Nanobody recognition of a bacterial NIPSNAP family protein

The target was a bacterial protein of the NIPSNAP family, with this sequence: MIYEMRTYDVKPGLLAAYLKLFNDVGMPERKPYNNLVGFWFTEFGPLNQVIHIWKWDSLDQRTLLRAELMQNPKWTNNFLPLAMPMLNKMTSVILNPAQFSPLQ

Its site was a mostly helical surface, hydrophobic patches interspersed with polar groups. The starting nanobody was: QVQLVESGGGLVQAGGSLRLSCAASGSYFSEGAMGWYRQAPGKQRELVAAISTAGYAIYADSVKGRFTISRDNAKNTVYLQMNSLKPGDTAVYYCNLVRWYKGTRHEYWGQGTQVTVSS

Modelled complex:
């Protein structure tokens, strides 16, 4: 397993709306992939951030399944057009589990 | 090509109401989310409310509970009902249409309509 940690800077005043949008519109389309590890938001340090971690079998699987997601009209027409204008910055990091990690 | 034309702006006293309209013409209307943004002098343009093709609505915290966005797909029109207006709502309000196609964002803007809330 590899893990992808995504960190998004949400524009001030839109964090609650982003979380609700992801819950109501985004997650139903992501749920069939069954790969969310966790979804968090910040209260200290950098404000207005969401941090979410996804597990993948490989980078090739990630490429294939994300291409499939981009063909889903509920994702591309209902989620992305509302979600993307709320964001200032997106970063992604690929993580490998250490041998002692409970998540392998 | 999409053209967006806003209307319904004006001068109103604090506590009052206005209804903005944005009529869209051209292709892509049925494929795009529509929204309202505002820009006060000296400030960056900020999202106020947006609505998906399926009618899912989002609101900025500053307007939630006071403003309602709605969409009439038969008329290619999005509305913003603004109630309990405050002087801080004074801005130029812009209509926007956004769609994603093959990973590329396409974005269209209206010319804006002035809303002025006097105390």

Residues are numbered sequentially along each chain, not by an antibody scheme. The binder's second complementarity-determining region (CDR2) lay against target Leu21, Val25, Leu82 and Met86 and hydrogen-bonded to Asp24 and Asn78. CDR1 and CDR3 met at target Pro81, while the framework reached a target loop at Gly13 and Leu14. All structures and binding effects here came from calculation rather than experiment. Each variant was built on, and compared with, the best design so far, the incumbent.

1. With E31I in CDR1, predicted affinity fell sharply. Binder Glu31 had only grazed target Asn77, yet the isoleucine variant had no reliable binding pose. So marginal a contact does not explain the loss.

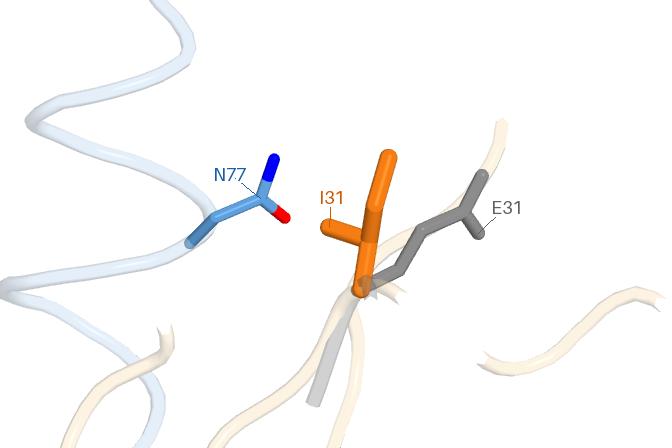
E31I beside target Asn77, with the old side chain gray, the new one orange and the target blue. Here and below, any dashes link polar atoms that lie close in one sampled model; the discussion ignores those that don't recur across predictions.

2. G32S, also in CDR1, had a positive predicted effect and was carried forward. Neither glycine nor serine touched the target steadily. Serine permits fewer backbone conformations, so it may have helped by steadying the loop.

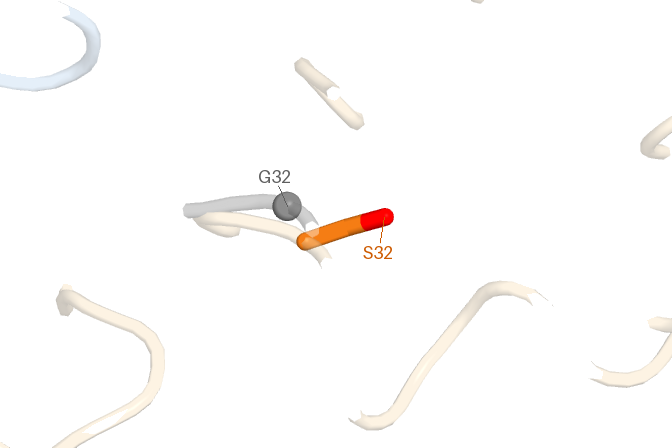
G32S, with no target residue near enough to draw.

3. I58L in CDR2 sent computed binding far down. Like isoleucine, leucine rested against target Leu21, Leu82 and Met86, and binder Ser52 even gained a hydrogen bond to target Asn78. The isomers differ in where they branch, so shape probably mattered beyond hydrophobicity.

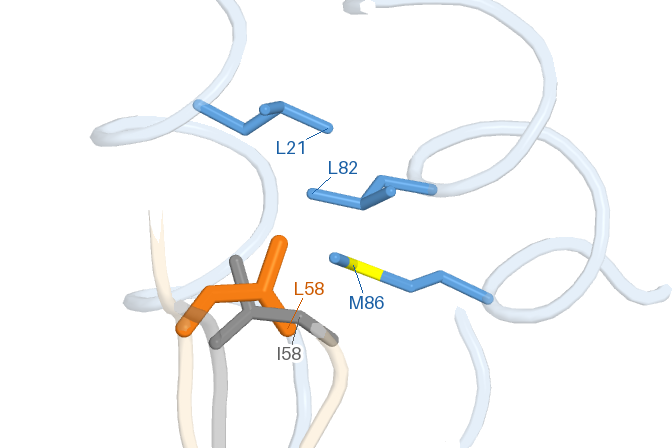
I58L with target Leu21, Leu82 and Met86.

4. The predicted effect of S52A in CDR2 was strongly negative. Alanine preserved serine's packing against target Asn78 and Leu82. The hydroxyl was gone, but the contacts offered no clear reason for the penalty.

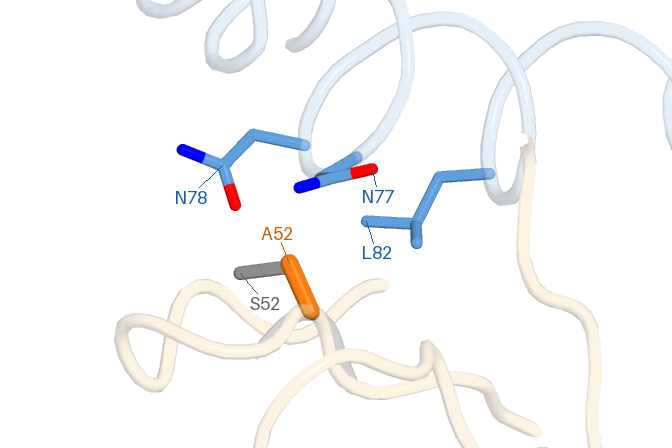
S52A with target Asn77, Asn78 and Leu82.

5. A54N in CDR2 lowered predicted affinity. Both alanine and asparagine merely brushed target Asn78, so the added amide found no evident partner.

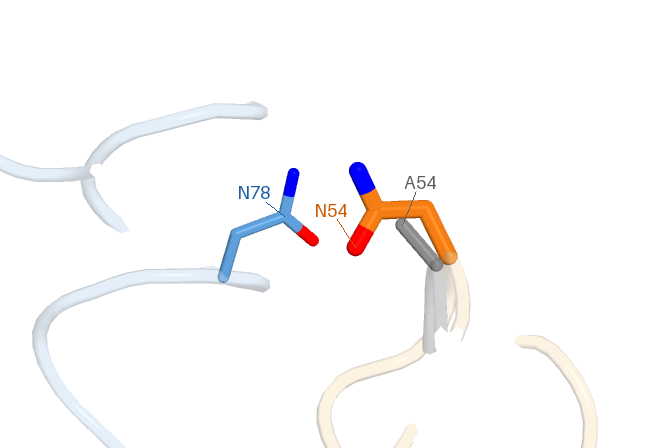
A54N with target Asn78.

6. For S52A + Y56R, computed binding went down steeply, and no dependable pose emerged. Binder Ser52 had contacted target Asn78 and Leu82, while binder Tyr56 had lain against target Leu21, Asp24 and Val25, hydrogen-bonding to Asp24. Arginine could in principle pair with that aspartate, but lacks an aromatic face. Since S52A alone was already damaging, the share due to Y56R remained unknown.

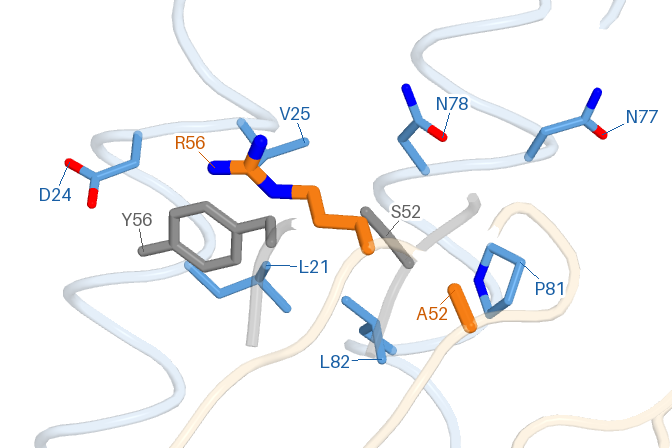
S52A + Y56R with target Leu21, Asp24, Val25, Asn78 and Leu82 among the residues drawn.

7. With S52A + A54N, predicted affinity rose, and both mutations joined G32S in the incumbent. Binder Ala52 stayed against target Asn78 and Leu82, and binder Asn54 now packed against Asn78, which alanine had scarcely reached. Each mutation had been unfavorable alone, so the gain belonged to the pair. Perhaps the smaller residue at 52 let the loop settle where Asn54 could engage.

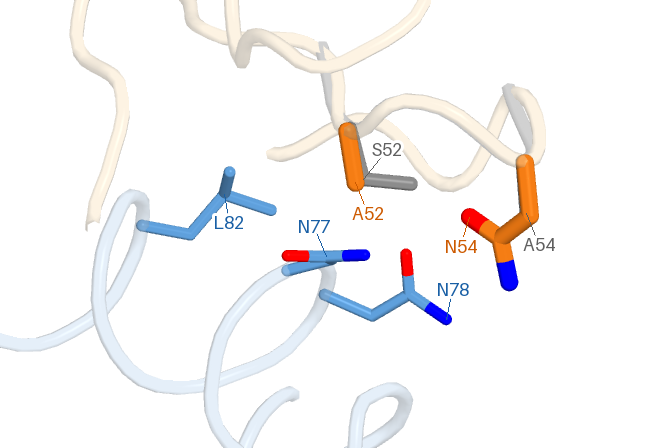
S52A + A54N with target Asn77, Asn78 and Leu82.

8. N54E had a negative predicted effect. Packing against target Asn78 dwindled to a glancing touch, suggesting that the longer, charged glutamate fitted there less well than the neutral amide.

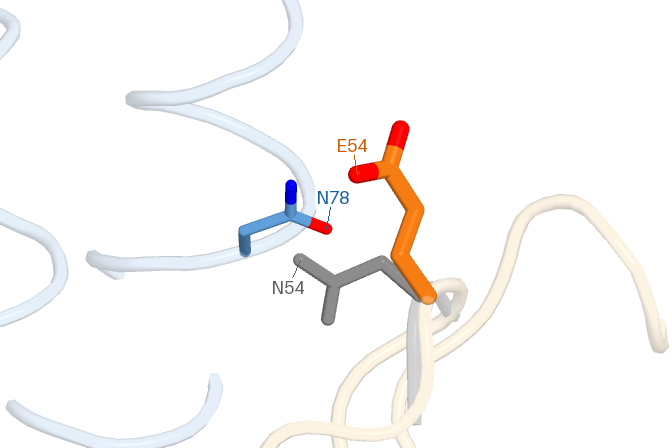
N54E with target Asn78.

9. A52G brought a large fall in predicted affinity. Glycine lost alanine's contact with target Asn78 and hardly reached Leu82. The methyl group probably filled useful space, and removing it may also have loosened CDR2.

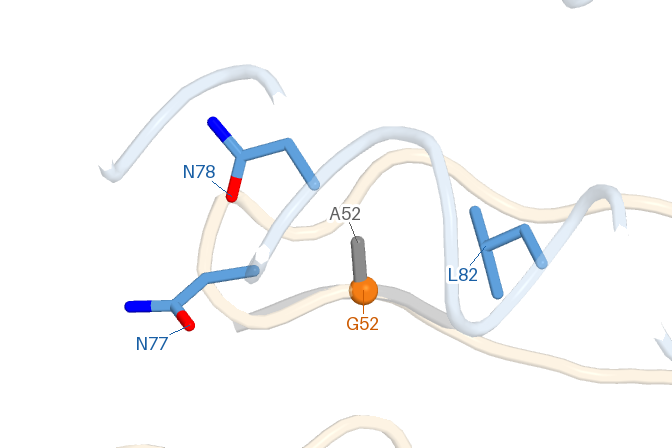
A52G with target Asn77, Asn78 and Leu82.

10. Computed binding dropped markedly with Y56H. Histidine retained contact with target Val25 but gave up tyrosine's packing against Leu21 and Asp24, along with the hydrogen bond. The smaller ring apparently could not span both the hydrophobic patch and the carboxylate.

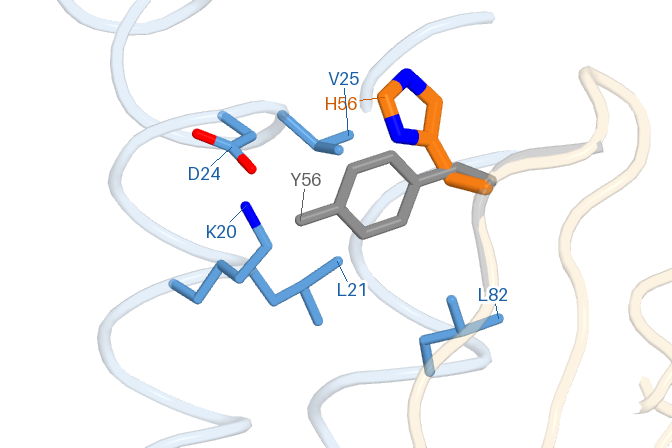
Y56H with target Lys20, Leu21, Asp24, Val25 and Leu82.

11. Y56W + W100I had a strongly negative predicted effect, leaving the binder without a trustworthy placement. The mutations replaced both the tyrosine bonded to target Asp24 and the CDR3 tryptophan lying against target Met70, Leu80 and Pro81. This variant could not separate their contributions.

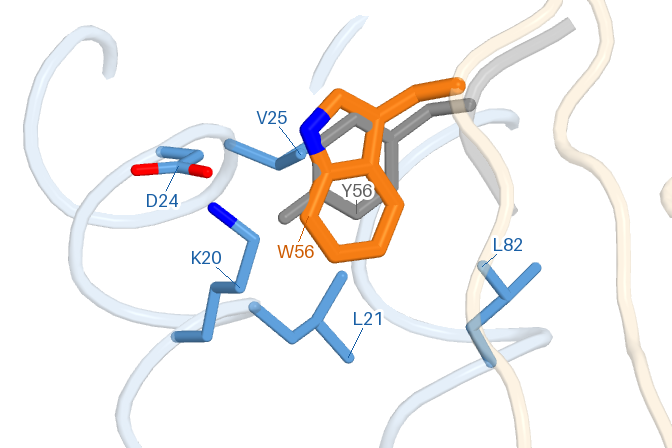
Y56W with target Lys20, Leu21, Asp24, Val25 and Leu82.

12. After Y59G in CDR2, computed binding went down. Tyrosine had lightly touched target Leu14 and Ala17, and glycine kept only the faint contact with Ala17. With so little direct contact at stake, lost support for the binder's own structure was a plausible cause.

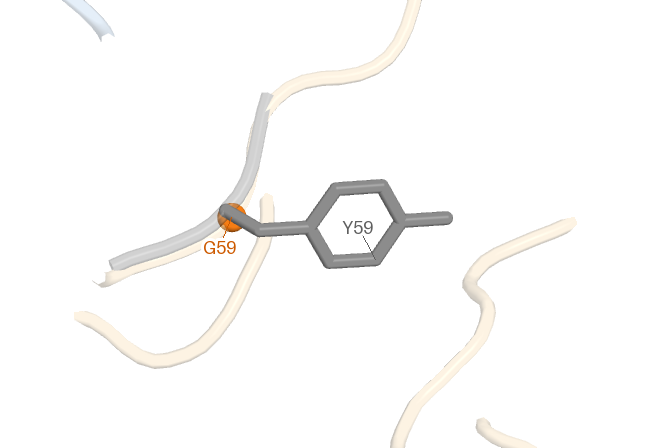
Y59G, with no target residue close enough to appear.

13. Predicted affinity fell heavily with A50Y + T53N in CDR2, and the pose became uncertain. Binder Ala50 had sat against target Leu82, and binder Thr53 had hydrogen-bonded to target Asn78. Crowding by tyrosine, disruption of that bond, or both could have been responsible.

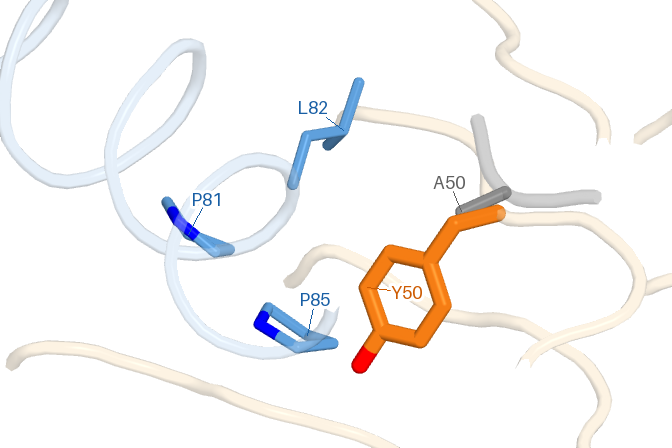
A50Y with target Pro81, Leu82 and Pro85.

14. I58W drove computed binding sharply down. Isoleucine had nestled against target Leu21, Leu82 and Met86, whereas tryptophan yielded no convincing complex. The indole was probably too bulky for this patch.

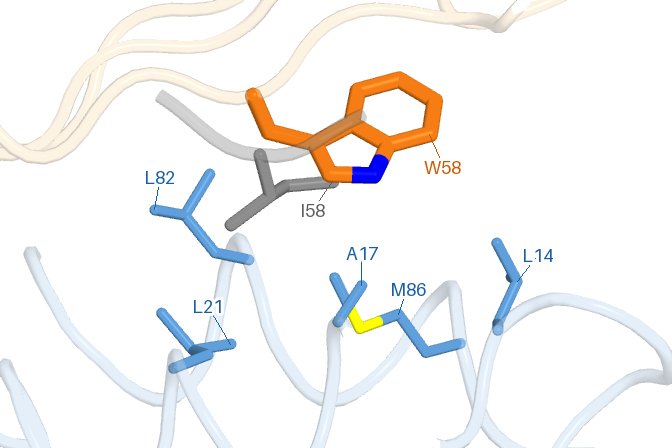
I58W with target Leu14, Ala17, Leu21, Leu82 and Met86.

15. For Y56L, the predicted effect was large and negative, with no reliable pose. Leucine is chemically suited to target Leu21 and Val25, but offers neither tyrosine's flat ring nor its hydroxyl for Asp24. Together with Y56H, this suggested a need for tyrosine's particular reach and chemistry.

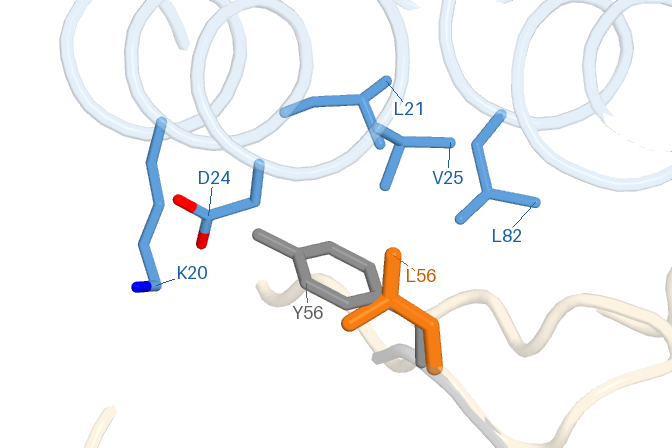
Y56L with target Lys20, Leu21, Asp24, Val25 and Leu82.

16. I58V raised predicted affinity and entered the incumbent. Valine kept isoleucine's contacts with target Leu21, Leu82 and Met86, so contacts alone did not explain the gain. Given the leucine and tryptophan results, the patch seemed to prefer a compact side chain branched at the beta carbon.

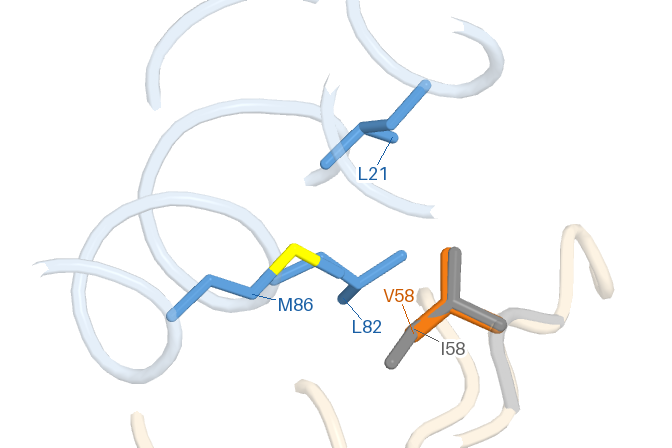
I58V with target Leu21, Leu82 and Met86.

17. V98F in CDR3 left computed binding about level and was not retained. Phenylalanine kept valine's contact with target Pro81 and added Pro85, while binder Trp100 exchanged target Pro81 for Met84. Binder Ala50 and Val58 both lost target Leu82, so gains and losses may have cancelled.

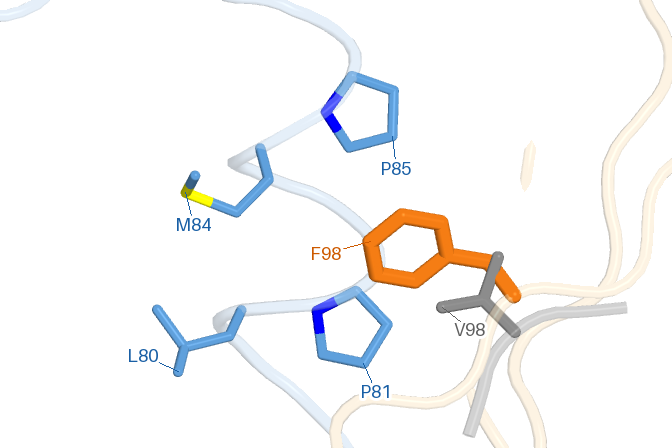
V98F with target Leu80, Pro81, Met84 and Pro85.

18. With W100I, predicted affinity was essentially unchanged, and the incumbent stood. Isoleucine held target Leu80 and Pro81 but lost tryptophan's contacts with Met70 and Thr76, and binder Ala50 lost target Leu82. Those contacts thus appeared dispensable here. The result also pointed to Y56W as the likelier liability in variant 11, although the background differed.

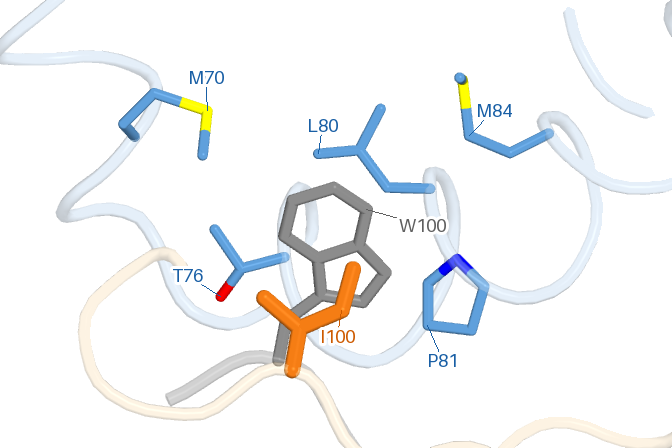
W100I with target Met70, Thr76, Leu80, Pro81 and Met84.

The best design was variant 16, carrying G32S + S52A + A54N + I58V. Its interface was modelled with confidence, and its predicted affinity was far above that of the starting nanobody. Its sequence was: QVQLVESGGGLVQAGGSLRLSCAASGSYFSESAMGWYRQAPGKQRELVAAIATNGYAVYADSVKGRFTISRDNAKNTVYLQMNSLKPGDTAVYYCNLVRWYKGTRHEYWGQGTQVTVSS

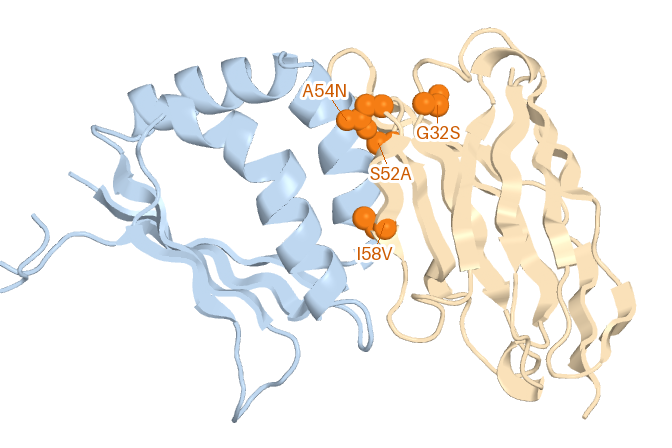
The whole final complex, with the target pale blue, the binder pale orange and the side chains that differ from the start as orange spheres.

The predictions favored a binder that met this target through a closely fitted CDR2. They preferred tyrosine at binder position 56, covering target Leu21 and Val25 while bonding to Asp24, and compact, beta-branched valine at binder position 58, against target Leu21, Leu82 and Met86. Around target Asn78, they favored binder Ala52 and Asn54 as a pair, flanking the hydrogen bond from Thr53. In CDR1, Ser32 and retention of Glu31 were preferred despite little direct contact. CDR3 positions 98 and 100 each tolerated an aliphatic or an aromatic side chain near target Pro81, while the framework contacts of binder Leu47 and Asp61 went untested.

The changes to avoid in the binder, by these predictions, were replacement of Tyr56, leucine or tryptophan at 58, glycine at 52 or 59, glutamate at 54, isoleucine at 31, and the combination A50Y + T53N.